Reshaping a nanobody against a CooT family nickel-binding protein

The target is a CooT family nickel-binding protein, or possibly one domain of it, from Candidatus Lokiarchaeota archaeon.

Target sequence: MCEFTVKDLSDGSQLGEEIVVMSYTDEKSLLLKDILGVAQKMDSALIYDVDTLDQTCKLIQHPLINPFLTLVEKLSKNEVKTSDIEIVQEKLEEIKKSLE

Starting nanobody, numbered sequentially along the chain: QVQLVETGGGLVQAGGSLRLSCAASGSTSSIYRVGWFRQAPGKEREFVATIFLSNDRAYYADSVKGRFTISRDNGKNMVYLQMHSLKPEDTAIYYCAALVRPSILTYTRFQYWGQGTQVTVSS

Here is the predicted structure of the unmutated complex.
Amino acid sequence: MCEFTVKDLSDGSQLGEEIVVMSYTDEKSLLLKDILGVAQKMDSALIYDVDTLDQTCKLIQHPLINPFLTLVEKLSKNEVKTSDIEIVQEKLEEIKKSLE
Amino acid sequence: QVQLVETGGGLVQAGGSLRLSCAASGSTSSIYRVGWFRQAPGKEREFVATIFLSNDRAYYADSVKGRFTISRDNGKNMVYLQMHSLKPEDTAIYYCAALVRPSILTYTRFQYWGQGTQVTVSS
């Protein structure tokens, strides 16, 4: 069975082990299921790298990811609303204020 | 603010055991995740073990699996790293780190770090 160790990209810390399913929910949380069928959800997580030789998967987490993925999915389906854009804008403003 | 203090380091023979302790104080109810990292001289700091405080799930670096166990004591704001079958390559300064509410800039980074405790494993 091909299972993955899931790690944080920034510090290498392990977020999951023996993971056999990785999928996004309708709400854009990343669902991880292990070989025993135990599931966990990772909010605002982006799959950054999958290496089948090392059996590792690296994730980035940031509050911008969920609203961004939602926006991009809706753009690709021509279903975008102004509110989807405004959510992303709000997160960008928070980031900008944090740099001041 | 969270303060972390590591204790339990020392000199031990190869094959021996040590238990490191991480005492947390301050705004500890906000801590979501605790990790142990280590840094040998001339090397980059590397992940050792982590525990999620919501469900006690623990994860380990491959180099320590089966030899190290992370655990915690809710009532005393203590996290432990039990180390068995120690090897000379485990020699390093060990740091306890805490992840609290993520900031918008550093969401995935541990924000609070202890001063470290030296572990030396002699052959």

All structures and binding outcomes here are computational predictions, and none has been measured.

The first candidate made the swap Y107F in the nanobody's CDR3, and it ranked worse than the starting design. The swap removed a hydroxyl and kept the aromatic ring, but neither version had a reliable placement on the target, so contacts could not explain the drop. The start remained the reference, the best design so far and the basis for the next candidate.

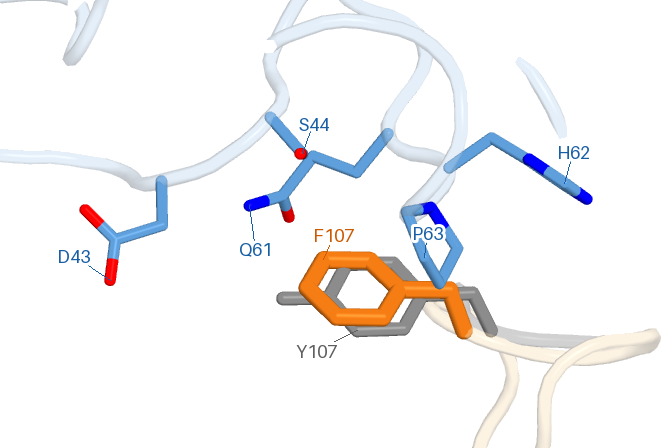
Y107F near target Gln61, His62 and Pro63, with the old side chain gray, the new one orange and target residues blue. The close-ups each come from a single predicted structure, whose polar contacts are dashed; the text goes by what most predictions agree on, which may be fewer bonds.

L105D and Y107E together ranked worse. They replaced a hydrophobic side chain and an aromatic one in CDR3 with negative charges. The nanobody still had no dependable pose, so the cause was unclear.

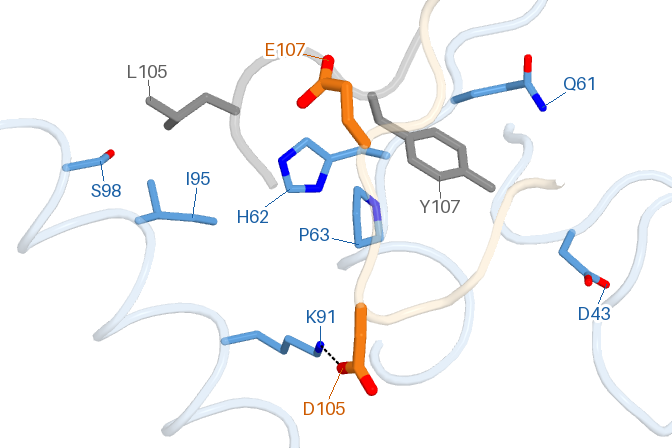
L105D and Y107E with target His62, Pro63, Lys91, Ile95 and Ser98.

Pairing F52L in CDR2 with I104L in CDR3 also ranked below the reference. Both positions stayed hydrophobic, one losing its ring and the other shifting its branch point. Again there were no trustworthy contacts to compare.

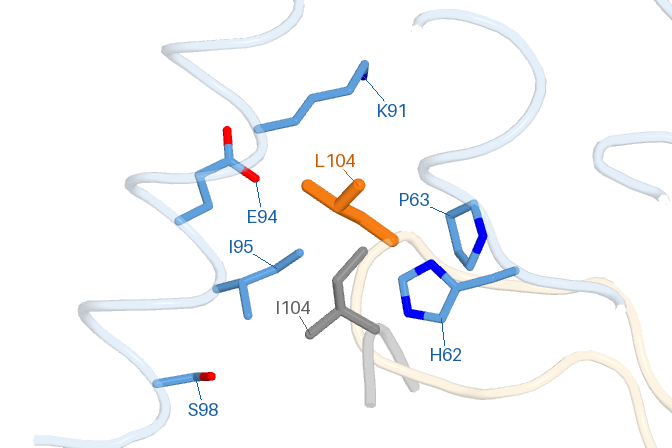
I104L beside target His62, Pro63, Glu94 and Ile95.

With R57E and I104W, the next candidate ranked worse. It reversed a charge in CDR2 and added a bulky ring to CDR3. Its placement was as uncertain as the start's, and the start was kept.

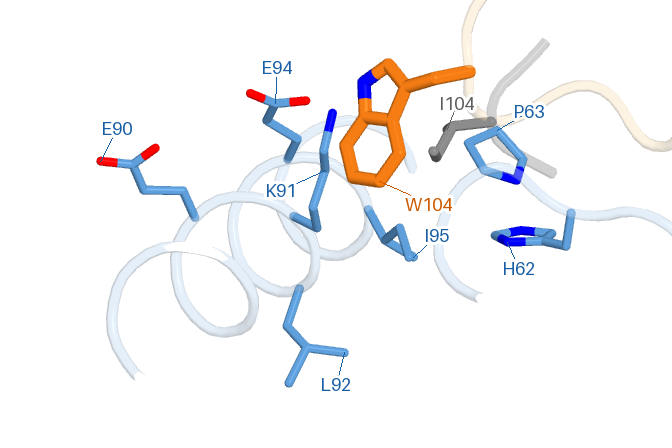
I104W with target His62, Pro63, Lys91, Glu94 and Ile95.

T50N, Y59F and Q111A came next, and the combination ranked far better, becoming the reference. The nanobody now had a well-defined pose. In CDR2, Asn50 formed a hydrogen bond to the backbone of target Gln14, while Phe59 lay along the target loop from Gln14 to Glu17. Ala111 in CDR3 made no lasting contact. An amide is well suited to meeting an exposed backbone, and a flat ring can cover the stretch beside it. That pairing plausibly helped, although the gain belonged to the three swaps together.

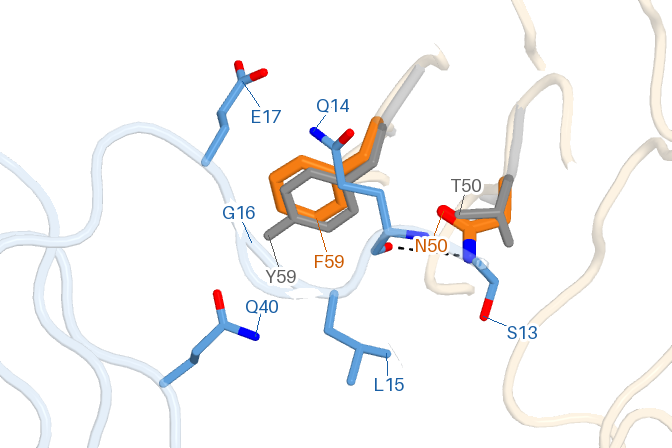
T50N and Y59F along the target stretch from Ser13 to Glu17.

On its own, F52G ranked far worse. The CDR2 ring of Phe52 had rested against target Leu15, and with glycine in its place the well-defined pose disappeared. Glycine offers no side chain to cover a leucine and also loosens the backbone, so either effect could have contributed. Phe52 stayed.

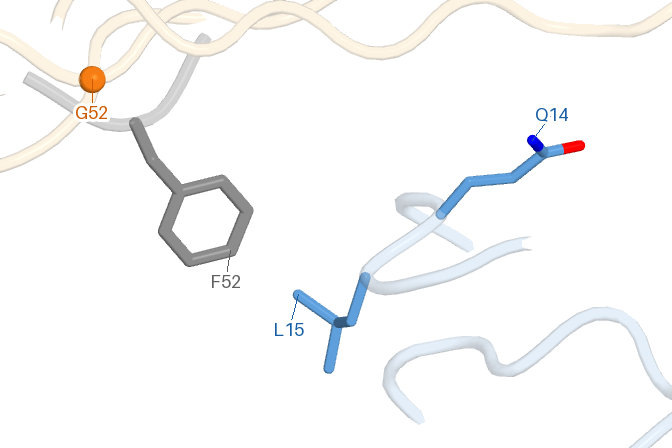
F52G next to target Gln14 and Leu15.

The single CDR3 swap T108G ranked better and was carried forward. Thr108 had sat against target Gln61, whereas Gly108 only grazed Gln61 and Asp8. Elsewhere, the backbone of nanobody Tyr60 gained a hydrogen bond to target Gln14. Removing a branched side chain may have let the loop settle more comfortably, which would mean the threonine's contact had not been worth the room it took.

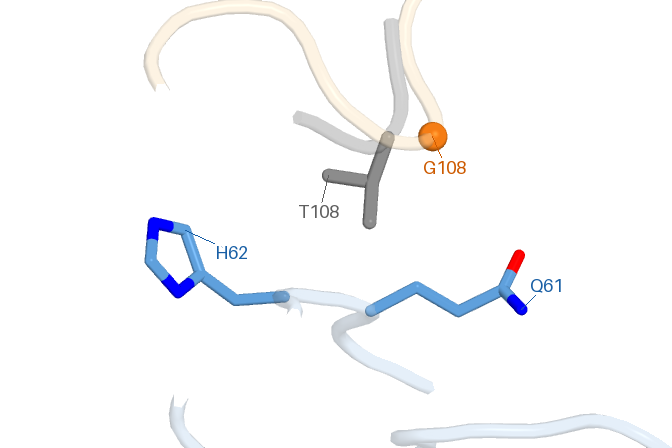
T108G near target Gln61 and His62.

A candidate carrying N50Y and Y107F ranked far worse. In the reference, nanobody Asn50 bonded to the backbone of target Gln14, and Tyr107 leaned on target Gln61, His62 and Pro63. After the swaps, the nanobody could no longer be placed reliably. A large ring at position 50 may have crowded the target loop, but the lost hydroxyl at 107 could also have mattered.

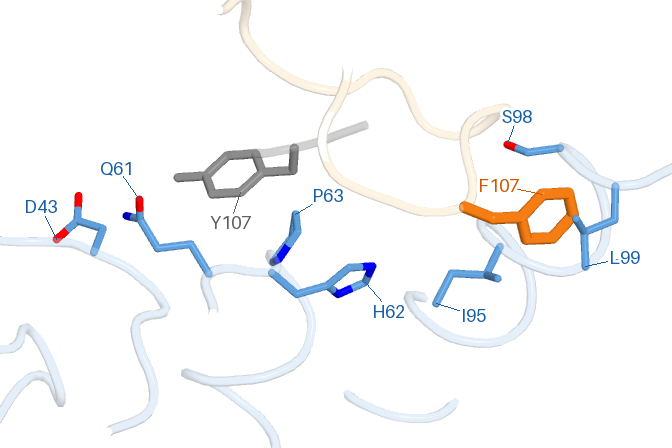
Y107F near target Gln61, His62 and Pro63, with the variant laid onto the earlier design's pose.

L99V with P102D ranked better, giving a new reference. Neither CDR3 position touched the target consistently before or after, and the backbone bond from nanobody Tyr60 to target Gln14 was lost, so the contacts did not account for the gain. A smaller hydrophobic residue and the removal of a rigid proline may have changed the shape the loop preferred.

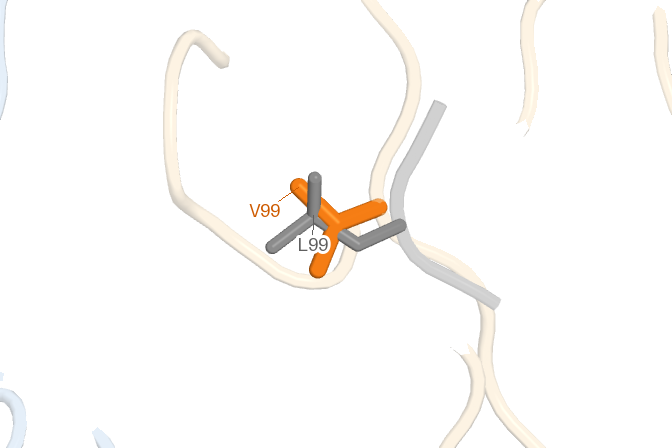
L99V, with no target residue close enough to be drawn.

The pair L53W in CDR2 and S103N in CDR3 ranked better too, and both swaps were kept. Position 53 had no steady contact either way, and Asn103 gave up the serine's faint touch on target Pro63. The new contacts appeared in CDR1, where Tyr32 settled against target Gln61 and hydrogen-bonded to it, and Arg33 formed a salt bridge with target Asp8. Nanobody Tyr107 meanwhile let go of Gln61. The benefit thus seemed indirect, perhaps a small shift in how the loops met the target.

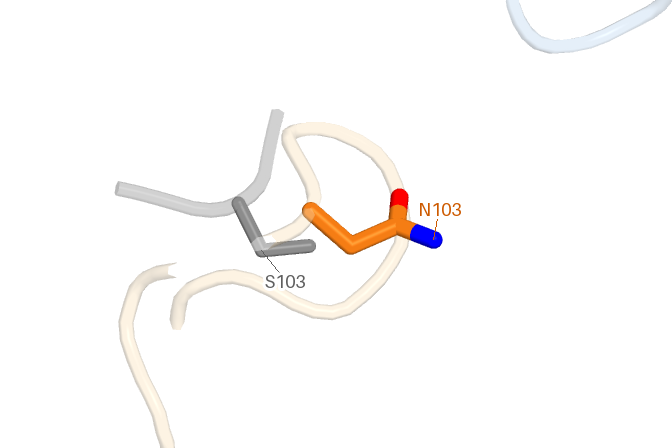
S103N, with no target residue near enough to appear.

Combining Y32D with N50T produced a candidate that ranked worse. The short Asp32 lost both the tyrosine's hydrogen bond and its close fit with target Gln61, and Thr50 merely brushed target Gln14 without the backbone bond. Nanobody Arg33 left target Asp8 and Ser13 for Gln61, and Ile104 lost its snug contact with target His62. New interactions, including a salt bridge from nanobody Arg57 to target Asp34, apparently did not make up for these losses.

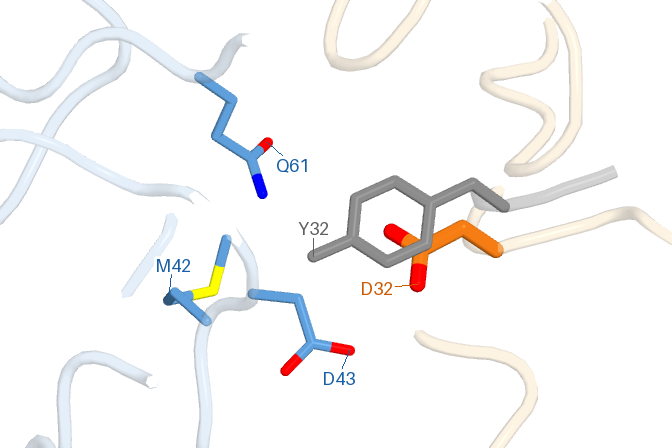
Y32D with target Met42, Asp43 and Gln61.

Y107F and F110S, both in CDR3, ranked worse as a pair. Phe107 kept the tyrosine's contacts with target His62 and Pro63 and added Gln61. Phe110 had covered target Asp11 and Ser13, while Ser110 reached only Asp11, though with a hydrogen bond. Nanobody Arg33 also gained a salt bridge to Asp11. These polar additions may have been a poor trade for the ring's broad surface, since exposed polar groups already bond well with water. The swap at 107 could not be cleared of a part, however.

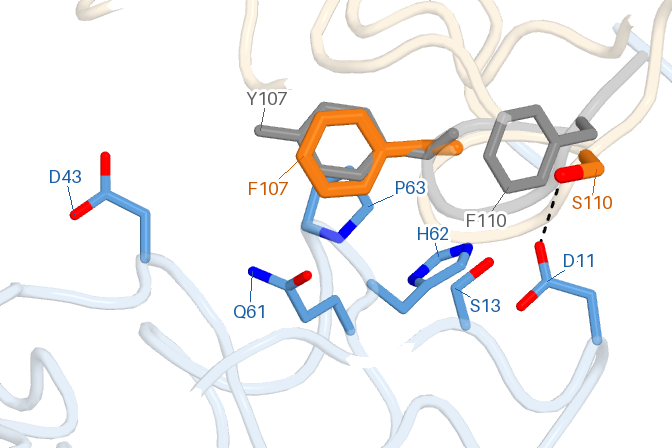
Y107F and F110S with target Asp11, Ser13, Gln61, His62 and Pro63.

When R33Y and G108H were made together, the result ranked far worse. In CDR1, Tyr33 still lay against target Leu15 and touched Ser13, but it lost the arginine's salt bridge to Asp8 and hydrogen bond to Ser13. His108 made no steady contact where glycine had skimmed the target. The nanobody also lost Tyr32's fit against target Gln61, Phe52's contact with Met42 and Arg101's salt bridge to Asp43. Removing the positive charge and adding bulk at 108 could each have unsettled the interface.

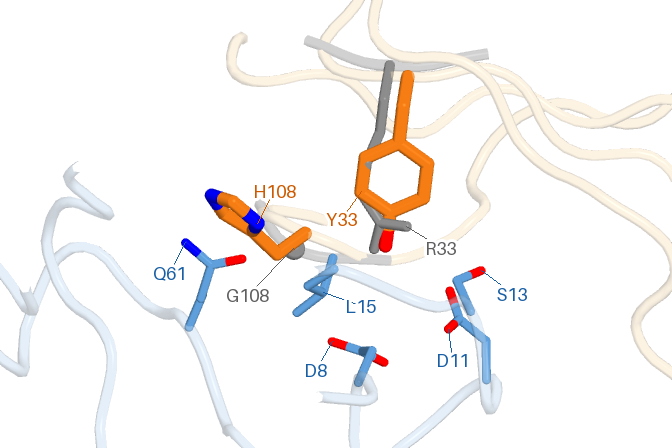
R33Y and G108H among target Asp8, Asp11, Ser13, Leu15 and Gln61.

N50T and F59Y, which restored two starting residues in CDR2, ranked worse. Tyr59 covered the same target loop as the phenylalanine and added a hydrogen bond to target Gln40. Thr50 again failed to bond with the backbone of target Gln14, and framework Phe47 lost contact with target Gly12. The pose survived, so Asn50 and Phe59 were not essential to it in this design. Still, the repeated loss of the backbone bond suggested that asparagine had a reach and geometry that threonine lacked.

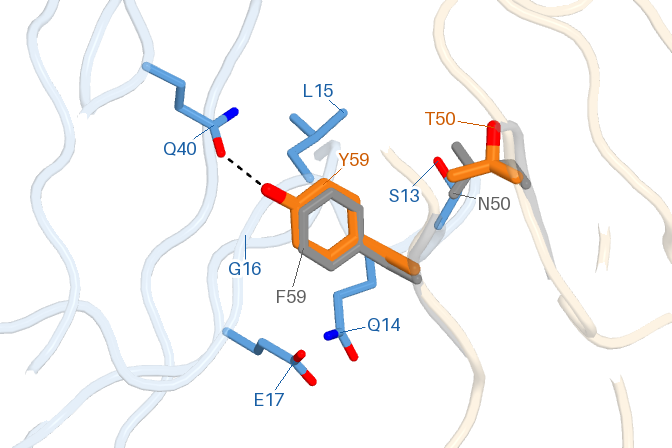
N50T and F59Y with target Ser13 through Glu17 and Gln40.

The candidate with N50F and I104F ranked far worse and had no reliable pose. Besides Asn50's bond to target Gln14, the reference had used Ile104, which nestled among target His62, Pro63, Glu94 and Ile95 and bonded to His62 through its own backbone. Either new ring might have been too large. Both candidates with an aromatic residue at 50 had lost the pose, hinting at limited room there, though each carried a second swap.

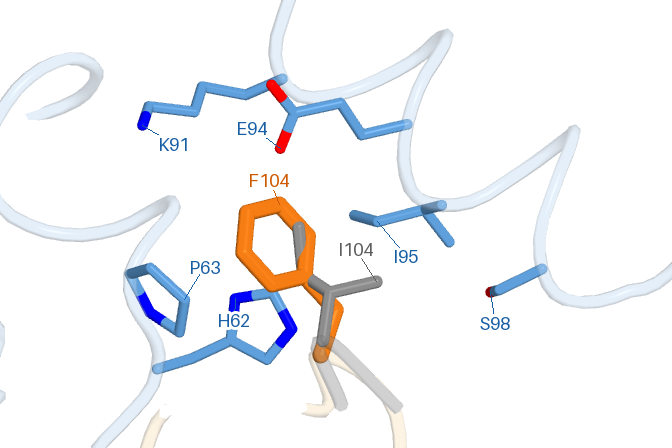
I104F among target His62, Pro63, Glu94 and Ile95.

R57N plus R109Q ranked about the same, and the reference was unchanged. In CDR2, Arg57 had only skimmed target Asp34, Val38 and Gln40, and Asn57 kept a light touch on Gln40. In CDR3, position 109 grazed target Ser10 with either residue. Neither arginine had held a salt bridge in the reference, which probably explained why their charges could go with so little effect.

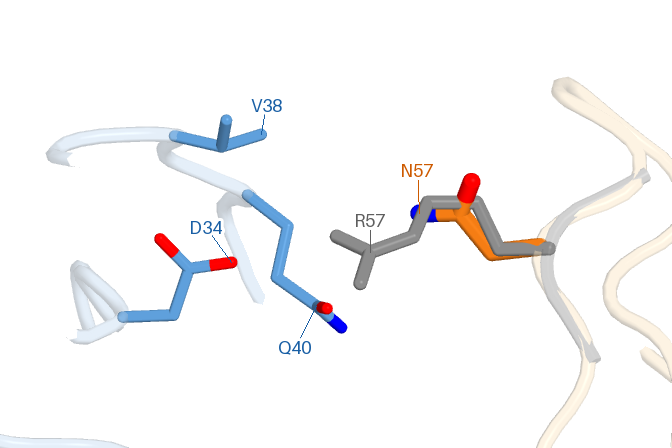
R57N near target Asp34, Val38 and Gln40.

I104E alone ranked worse. Nanobody Glu104 kept the backbone bond to target His62 and the contact with Pro63, and it gained a salt bridge to Lys91. However, it lost the isoleucine's close fit with His62, Glu94 and Ile95 and brought a negative charge near Glu94. Nanobody Tyr32 also released target Gln61, which Tyr107 picked up. The site appeared to value a hydrophobic fit more than a salt bridge that came with repulsion next door.

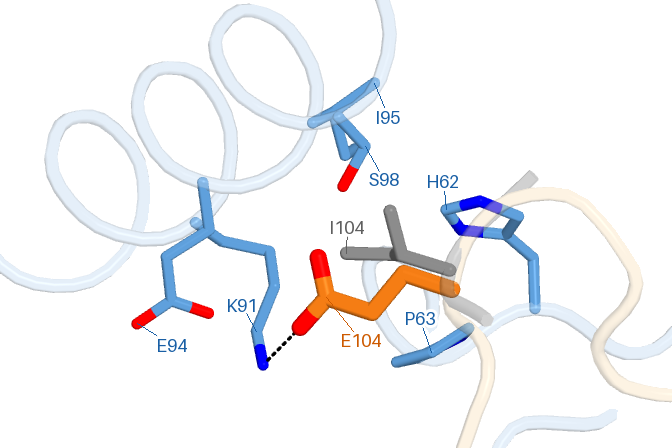
I104E with target His62, Pro63, Lys91, Glu94 and Ile95.

Three CDR3 swaps, I104H, L105I and R109N, together ranked far worse. His104 left the isoleucine's site, losing the backbone bond to target His62 and only brushing Asp43. Leu105 had rested against Ser98 and Leu99 in the target's helix, but Ile105 lay against Pro63 instead. Asn109 remained marginal, near target Ser10 and Gln61, and nanobody Tyr32 lost its hold on Gln61. The loop's departure from the helix was the likeliest cause, though no single swap could be blamed.

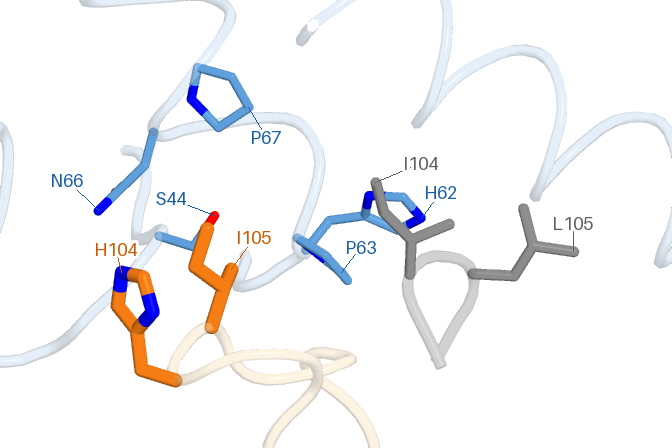
I104H and L105I near target Ser44, His62, Pro63, Asn66 and Pro67, with the old binder laid onto the new pose.

The best design overall was the reference established by L53W and S103N, which also carried T50N, Y59F, Q111A, T108G, L99V and P102D. It ranked far better than the start and had a confidently predicted interface.

Final sequence: QVQLVETGGGLVQAGGSLRLSCAASGSTSSIYRVGWFRQAPGKEREFVANIFWSNDRAFYADSVKGRFTISRDNGKNMVYLQMHSLKPEDTAIYYCAAVVRDNILTYGRFAYWGQGTQVTVSS

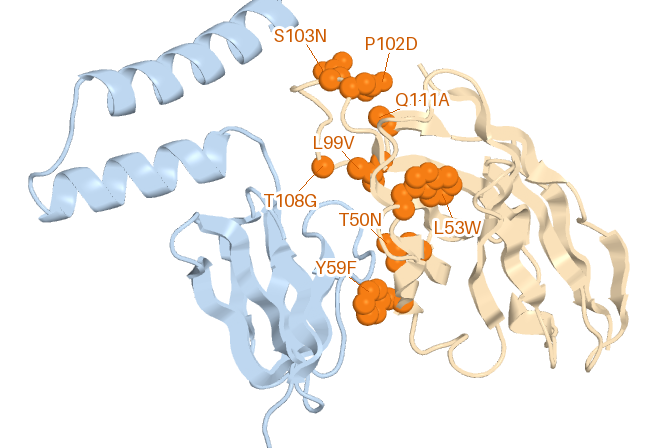
The whole final complex, with the target pale blue, the nanobody pale orange and side chains that differ from the start as orange spheres.

For this target, the predictions favored aromatic cover along the loop from Asp11 to Glu17, supplied by nanobody Phe52, Phe59 and Phe110 and by framework Phe37 and Phe47. They favored a small amide at nanobody position 50 to meet the backbone of target Gln14, and a tyrosine at 32 to reach target Gln61. In CDR3, the preferred arrangement had a branched hydrophobic residue, Ile104, between the target's His62–Pro63 loop and its helix, with Leu105 against the helix, Tyr107 over that loop and a glycine at 108. The modelled salt bridges joined nanobody Arg33, Lys65 and Arg101 to target Asp8, Glu17 and Asp43 respectively, while the charges at nanobody positions 57 and 109 seemed dispensable.

The clearest things the predictions disfavored, each tested alone, were stripping the ring from nanobody position 52 and putting a negative charge at 104. Evidence from combined swaps also argued against rings at 50, 104 or 108, giving up Arg33, and trading the aromatic residues at 32 or 110 for small polar ones. An added hydrogen bond or salt bridge did not improve the ranking when it came at the cost of a well-fitted contact.